# Editing a nanobody against a Cytophagales response regulator receiver protein

The target is a response regulator receiver protein from Cytophagales.

Target sequence: MATPSLNTPQSLATFVCLVDDTADYRSLVELIFKGYLPGCSLRSFENGQAFLNTLQQLSEKPNLVLLDQHMPGLSGYQTLVALKQQAQYRFIPIVMMSADASHSEISSFYGAGAATFLPKPMDFNTLTETLLTACQYASKLA

Starting nanobody, numbered sequentially along the chain: QVQLVESGGGLVQPGRSLRLSCAASGYLFGYVEMAWYRQAPGKQRELVASINSQGGTKYADSVKGRFTISRDNGKNTVYLQMNSLKPEDTAVYYCNVLLQSYWGQGTQVTVSS

A model of the two together, with the target as the first chain:
Amino acid sequence: MATPSLNTPQSLATFVCLVDDTADYRSLVELIFKGYLPGCSLRSFENGQAFLNTLQQLSEKPNLVLLDQHMPGLSGYQTLVALKQQAQYRFIPIVMMSADASHSEISSFYGAGAATFLPKPMDFNTLTETLLTACQYASKLA
Amino acid sequence: QVQLVESGGGLVQPGRSLRLSCAASGYLFGYVEMAWYRQAPGKQRELVASINSQGGTKYADSVKGRFTISRDNGKNTVYLQMNSLKPEDTAVYYCNVLLQSYWGQGTQVTVSS
């Protein structure tokens, strides 16, 4: 079995961040990126505050953020609002994810500037197809 | 949710133009990012173009410079102007809110001499 190279990631690879407190979901998405989405890199975070703190330190901003709504502490919505209030981040597309969002919650995501909303769960094939499209969308060269 | 009806497809010769329309109904049209996708026989559905609520657009490399996405929020309508059509543009075209997994019937575009 050939081991993927870990020492030469593409400098122009589309960079996606996942913010989700569920370890199994983070592992599933990481598996999909590694196995099916070679043009995209993924960095995952277990909560909104960890993401926001790390974002301040990154020299390269993500091209897309996948953001879970229901997290302890800082919620997905609160994280979305915090990002959109800052000039350097407000144009980063944010995709909200939730298992049980009401119509009013979905309206609030869009009103605060989310690019779109994804329901959870999705079957593996639908999720893989959706994430491929999300990578294409996030790419500067689409 | 948003209901979407695609129209404007047809059979055209290479080099010609078509304009697709997507009539949307439902709340929040002015806030959502809209996208056109296409699916050729035997291929995966692919993103063609998107337009956000502020009018910002993105395009697949294969259509850049030939296709233009636009929206009219007063009419709840999204358009895809397709110029310089090629046989490889032959597909069923779908509109949707970005990344949503619900699909309508789409509209067939066939580019053939």

All structures and outcomes here are computed predictions, so real binding may differ.

## Variant 1: Gln33 and Asp52

The nanobody gets glutamine in place of Glu33 in CDR1 and aspartate in place of Asn52 in CDR2. Glu33 lies against target Tyr137 and hydrogen-bonds to it, while Asn52 has no stable contact.

Predicted affinity increases, and both edits enter the parent sequence. Gln33 keeps those contacts and adds a hydrogen bond to the backbone of target Ala115, plausibly because its amide can donate one where glutamate cannot. Asp52 finds no lasting partner but may still contribute.

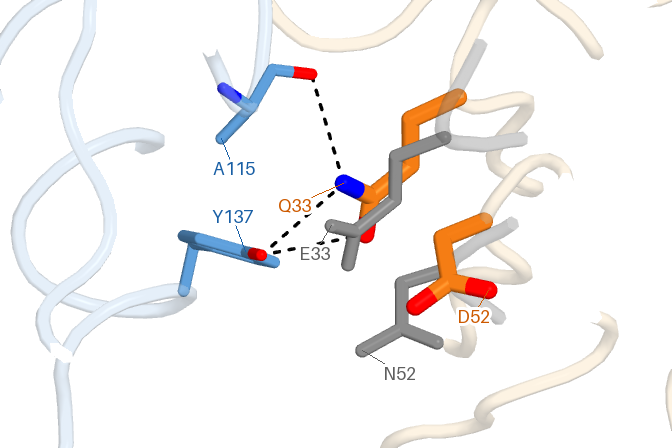
Glutamine in place of Glu33 and aspartate in place of Asn52, with old side chains gray, new ones orange, and target Ala115 and Tyr137 blue. Dashes in these pictures mark polar contacts in a single prediction; the text follows the consensus of the predictions, so the two can differ.

## Variant 2: Glu54 and Phe98

This variant has glutamate in place of Gln54, a CDR2 residue without a regular partner, and phenylalanine in place of Leu98 in CDR3. Leu98 rests on target Thr116 and Tyr137, and its backbone hydrogen-bonds to that threonine.

The modelled interface deteriorates sharply. Glu54 grazes target Arg90, and Phe98 keeps the backbone bond while lying against target Ala115 and Tyr137. Nanobody Gln33, Arg45 and Leu47 lose polar links to target Ala115, Glu129 and Gln136, respectively, so the ring may fit poorly in these surroundings.

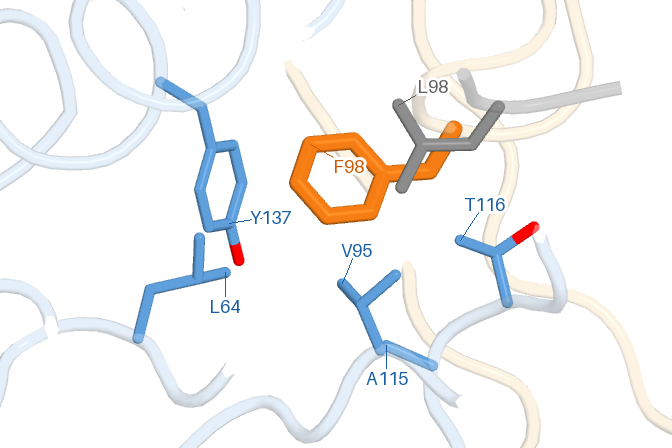
Phenylalanine in place of Leu98, with target Ala115, Thr116 and Tyr137.

## Variant 3: Gln50

The edit is glutamine in place of Ser50, a CDR2 residue that just brushes target Tyr137.

Predicted affinity falls steeply, and no reliable binding pose emerges. The longer side chain may lack room, though there are no contacts to confirm this.

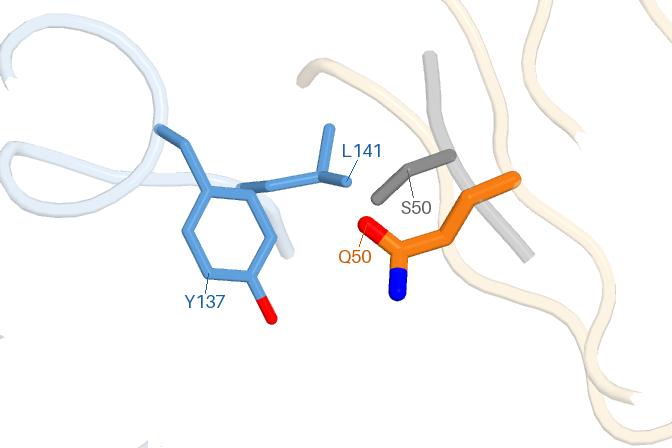
Glutamine in place of Ser50, with target Tyr137 and Leu141.

## Variant 4: Lys30 and Phe98

Lysine in place of Gly30 in CDR1 accompanies phenylalanine in place of Leu98. The glycine has no persistent contact, whereas the leucine touches target Thr116 and Tyr137.

The pair is predicted to be very damaging. Lys30 engages nothing consistently and Phe98 keeps leucine's contacts, but nanobody Gln33 again loses its bond to target Ala115, and Arg45 its salt bridge to target Glu129. The repeated losses suggest that Phe98 disturbs this parent sequence, although neither variant isolates it.

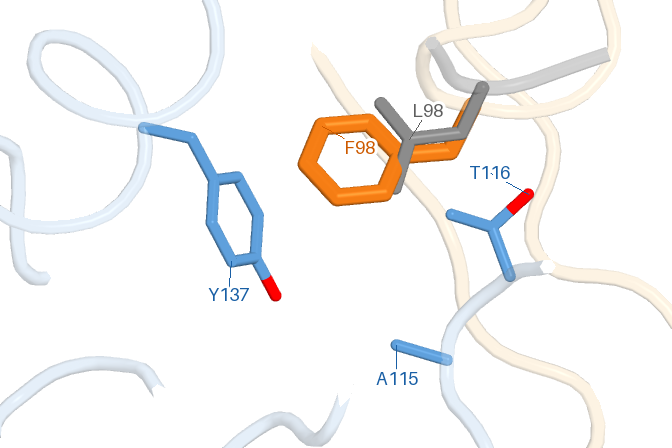
Phenylalanine in place of Leu98, beside target Ala115, Thr116 and Tyr137.

## Variant 5: Phe27 and Ile98

Here the edits are phenylalanine in place of Tyr27 and isoleucine in place of Leu98. Tyr27, in CDR1, touches and hydrogen-bonds to target His103, while Leu98 meets target Thr116 and Tyr137.

Predicted affinity decreases greatly, and the nanobody cannot be placed with confidence. Either the missing hydroxyl or isoleucine's branching near the backbone could be responsible.

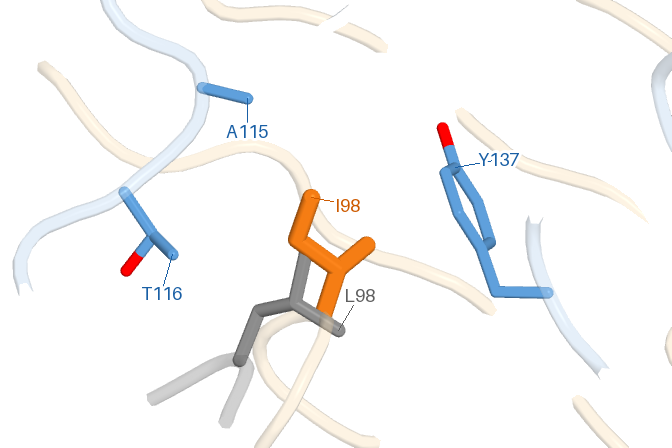
Isoleucine in place of Leu98, with target Ala115, Thr116 and Tyr137.

## Variant 6: His97

Histidine in place of Val97 alters a CDR3 residue that only skims target Tyr110 and Thr116.

The edit is predicted to be very harmful, leaving the pose uncertain. Such light contacts explain little, but valine may support the loop in a way that a larger, polar ring cannot.

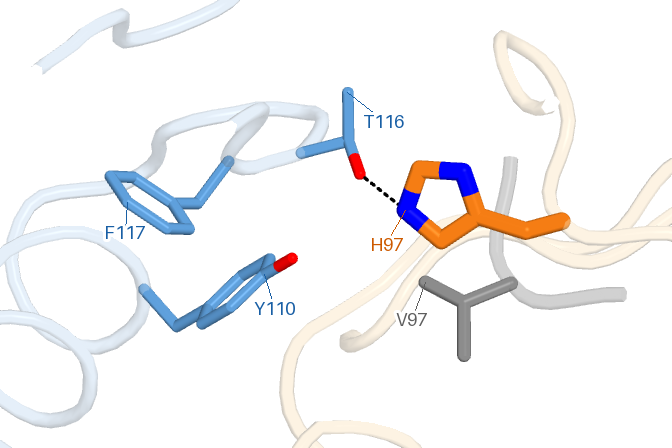
Histidine in place of Val97, with target Tyr110, Thr116 and Phe117.

## Variant 7: Met32 and Ala58

The nanobody takes methionine in place of Val32 in CDR1 and alanine in place of Lys58 in CDR2. Val32 sits against target Tyr110, and Lys58 lies along target Tyr137, hydrogen-bonding to its backbone.

Predicted affinity falls. Met32 still meets target Tyr110, but Ala58 only grazes target Lys140 and Leu141, and nanobody Gln33 loses its bond to target Ala115. Removing lysine's reach is a plausible cause.

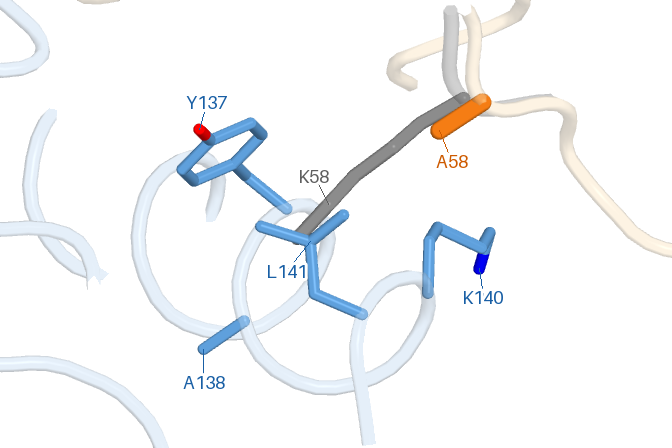
Alanine in place of Lys58, with target Tyr137, Lys140 and Leu141.

## Variant 8: His59 and Phe99

Histidine in place of Tyr59 in CDR2 comes with phenylalanine in place of Leu99 in CDR3. Tyr59 lightly touches target Leu141 and Ala142, while Leu99 nestles among target Val95, Thr116, Thr133 and Ala134.

The modelled interface deteriorates. His59 brushes target Lys140, Phe99 adds target Tyr137 to leucine's partners, and nanobody Tyr31 reaches target Ser107. These contacts do not explain the decline.

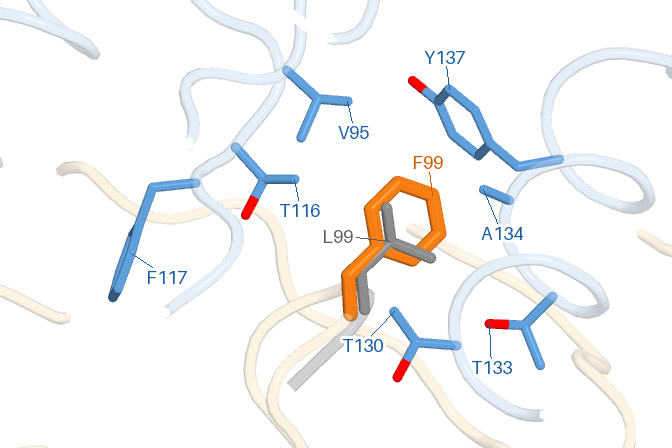
Phenylalanine in place of Leu99, with target Val95, Thr116, Thr133, Ala134 and Tyr137.

## Variant 9: Leu50 and Arg59

CDR2 receives leucine in place of Ser50 and arginine in place of Tyr59. Both old residues make glancing contacts, serine with target Tyr137 and tyrosine with target Leu141 and Ala142.

Together the edits are predicted to be harmful. Leu50 presses on target Tyr137 and Leu141, and Arg59 forms a main-chain hydrogen bond with target Ala142. However, nanobody Gln33 loses its hold on target Ala115 and Tyr137, perhaps because leucine competes for space around the tyrosine.

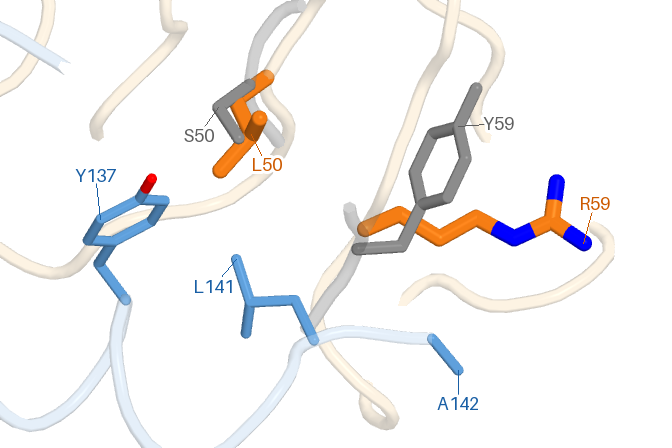
Leucine in place of Ser50 and arginine in place of Tyr59, with target Tyr137, Leu141 and Ala142.

## Variant 10: Thr31 and Leu50

Threonine in place of Tyr31, whose ring meets target Tyr110 from CDR1, is paired with leucine in place of Ser50, at the edge of target Tyr137.

Predicted affinity falls a long way, with no dependable pose. Losing an aromatic contact may compound crowding at position 50.

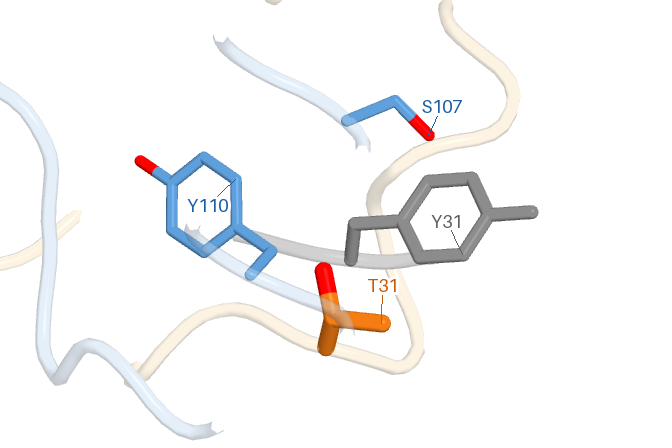
Threonine in place of Tyr31, with target Ser107 and Tyr110.

## Variant 11: Asp50 and Val101

This variant carries aspartate in place of Ser50 and valine in place of Ser101 in CDR3. Ser50 skims target Tyr137, and Ser101 skims target Met122 and Thr126.

The modelled interface deteriorates badly. Both new residues sit more closely against those partners, yet nanobody Gln33 loses its bond to target Ala115, and Leu98 and Leu99 lose packing against target Thr116 and Val95, respectively. The gains seem to come at the expense of central contacts.

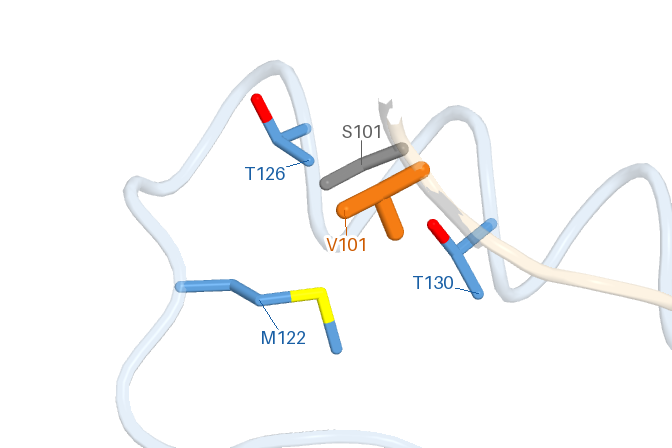
Valine in place of Ser101, with target Met122, Thr126 and Thr130.

## Variant 12: Tyr50

Tyrosine in place of Ser50 puts a ring where serine scarcely reaches target Tyr137.

A large decrease in predicted affinity follows. Tyr50 lies against target Tyr137 and Leu141, while nanobody Gln33 and Lys58 lose their packing on that tyrosine, and Leu98 its packing on target Thr116. Bulk here apparently displaces more useful contacts.

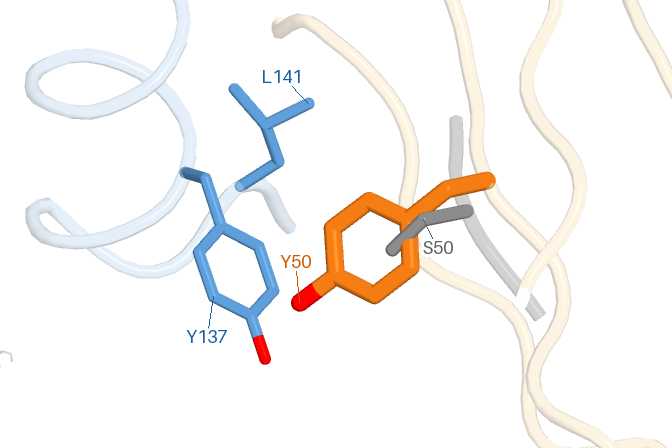
Tyrosine in place of Ser50, with target Tyr137 and Leu141.

## Variant 13: Tyr32 and Thr99

The edits are tyrosine in place of Val32, which touches target Tyr110, and threonine in place of Leu99, which sits among target Val95, Thr116, Thr133 and Ala134.

They are predicted to be highly damaging, and the model settles on no trustworthy pose. Threonine may be too short and polar for leucine's site, or tyrosine too bulky for valine's.

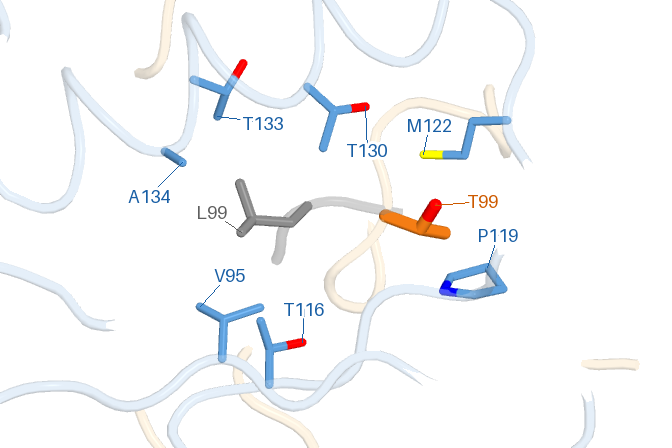
Threonine in place of Leu99, overlaid on the parent's pose, with target Val95, Thr116, Thr133 and Ala134.

## Variant 14: Met32 and Phe98

Methionine in place of Val32 now joins phenylalanine in place of Leu98. The valine contacts target Tyr110, and the leucine target Thr116 and Tyr137.

Predicted affinity rises, and this becomes the parent sequence. Met32 stays on target Tyr110, joined by nanobody Leu28. Phe98 keeps the backbone bond and fits against target Leu64 and Tyr137. Nanobody Gln33 leaves target Tyr137 to rest on target Ala115, now bonding backbone to backbone.

Both edits fare poorly with other partners, so they seem to cooperate, perhaps because flexible methionine lets CDR1 adjust around the ring.

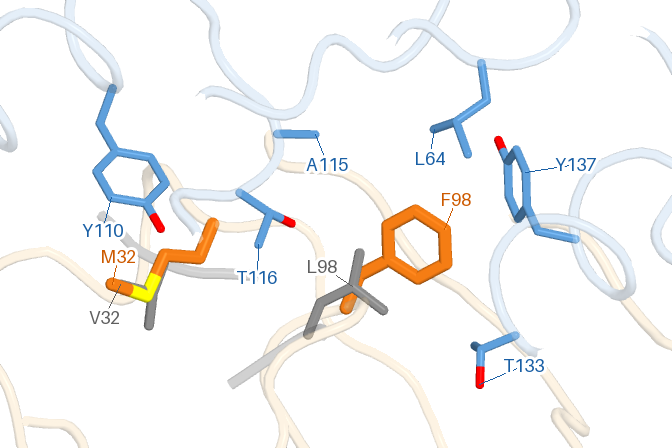
Phenylalanine in place of Leu98 and methionine in place of Val32, with target Leu64, Tyr110, Ala115 and Tyr137.

## Variant 15: Ser98

Serine in place of Phe98 changes the side chain lying against target Leu64 and Tyr137.

Predicted affinity decreases sharply, and the pose becomes unreliable. Serine has the same backbone to offer target Thr116, so lost hydrophobic packing is the likely reason.

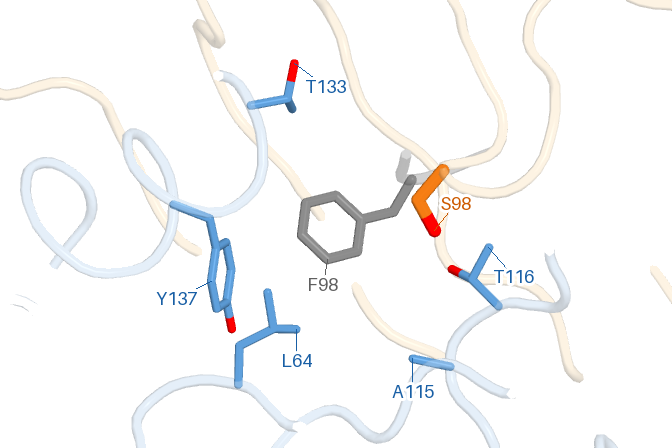
Serine in place of Phe98, overlaid on the parent's pose, with target Leu64, Thr116 and Tyr137.

## Variant 16: Lys30

The sole edit is lysine in place of Gly30, which has no stable target contact.

It is predicted to be helpful and joins the parent sequence. Lys30 has no consistent partner either, so contacts do not explain the gain. An effect on CDR1 shape or overall charge is possible.

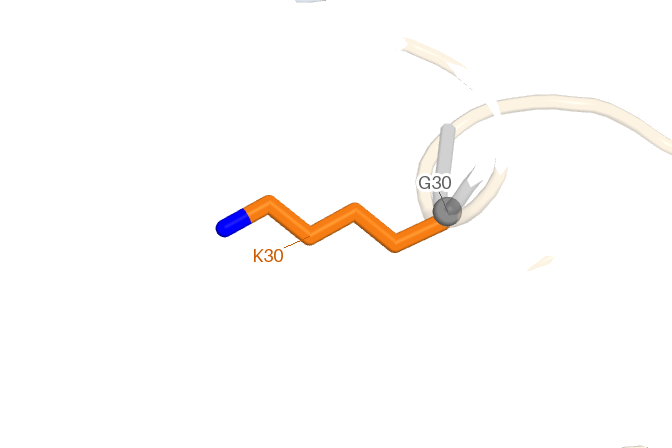
Lysine in place of Gly30, with no target residue near enough to draw.

## Variant 17: Asn33 and Tyr98

This variant has asparagine in place of Gln33, which rests on target Ala115 and shares a main-chain bond with it, and tyrosine in place of Phe98, which meets target Leu64 and Tyr137.

The modelled interface deteriorates severely. The pose shifts: Asn33 bonds to the backbone of target Ala115, Tyr98 moves onto that alanine, and nanobody Leu47 loses target Gln136. The shorter amide, or a hydroxyl in a hydrophobic site, could drive the movement.

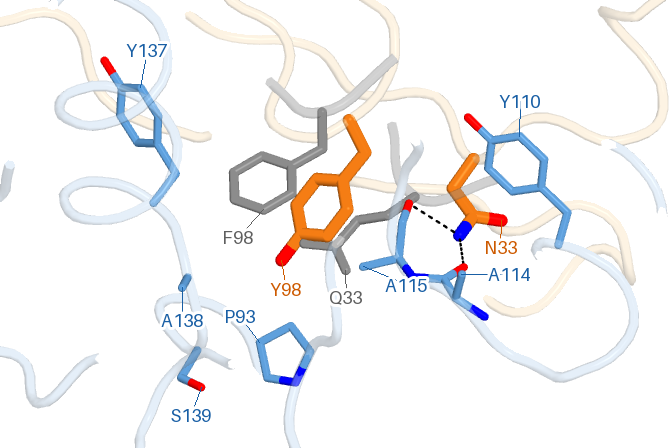
Tyrosine in place of Phe98 and asparagine in place of Gln33, with target Tyr110, Ala115 and Tyr137.

## Variant 18: Glu33 and Leu98

Glutamate in place of Gln33 and leucine in place of Phe98 restore the starting residues. In the parent sequence, Gln33 holds target Ala115, and Phe98 touches target Leu64 and Tyr137.

Predicted affinity falls heavily. Both residues resume their original contacts, giving up target Ala115 and Leu64, while nanobody Tyr27 and Leu47 lose hydrogen bonds to target Ser107 and Gln136. This supports Gln33 and Phe98 as a pair without separating their effects.

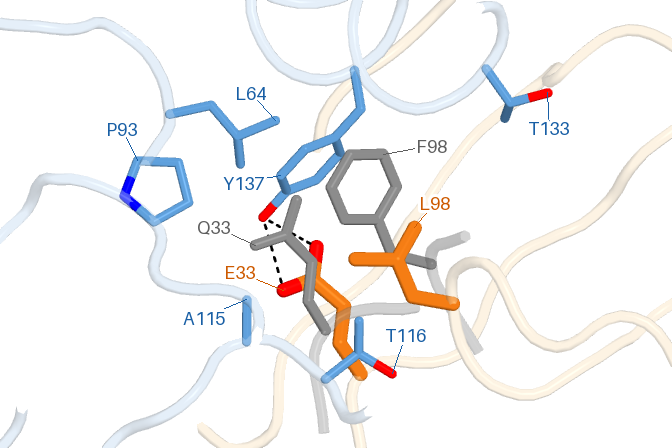
Leucine in place of Phe98 and glutamate in place of Gln33, with target Leu64, Ala115, Thr116 and Tyr137.

## What this target wants from a binder

Variant 16 is the best overall, carrying Lys30, Met32, Gln33, Asp52 and Phe98. Its interface is confidently modelled, and its predicted affinity is far above that of the start.

Final sequence: QVQLVESGGGLVQPGRSLRLSCAASGYLFKYMQMAWYRQAPGKQRELVASIDSQGGTKYADSVKGRFTISRDNGKNTVYLQMNSLKPEDTAVYYCNVFLQSYWGQGTQVTVSS

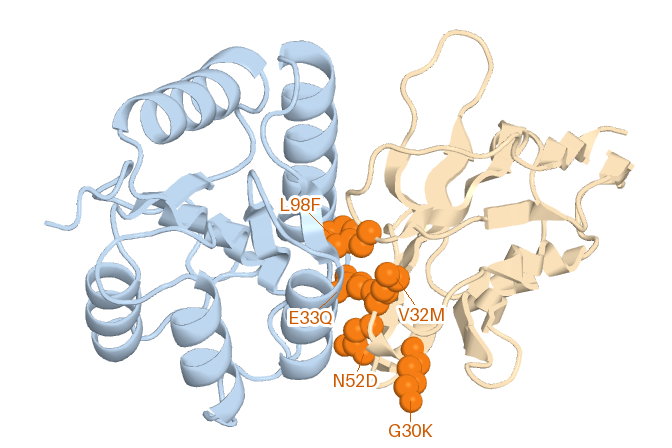
The final complex, with the target pale blue, the nanobody pale orange and side chains that differ from the start as orange spheres.

The predictions favor a hydrophobic CDR3 secured by backbone hydrogen bonds. Phe98 meets target Leu64 and Tyr137 and bonds to target Thr116, Leu99 sits among target Val95, Leu118, Thr130, Thr133 and Ala134, and Gln100 bonds to the backbone of target Phe117. Phe98 is favored only in variants that also have Met32.

In CDR1, they favor nonpolar or aromatic Leu28, Tyr31 and Met32 around target Tyr110, neutral Gln33 against target Ala115, and lysine over glycine at position 30. Framework Arg45 pairs with target Glu129, while nanobody Leu47 and the long Lys58 cover target Tyr137 and Leu141.

They argue against larger or charged replacements for nanobody Ser50, histidine at 97, and small polar residues at 98 and probably 99. Above all, they disfavor new contacts that come at the cost of the hold on target Ala115, Thr116 and Tyr137.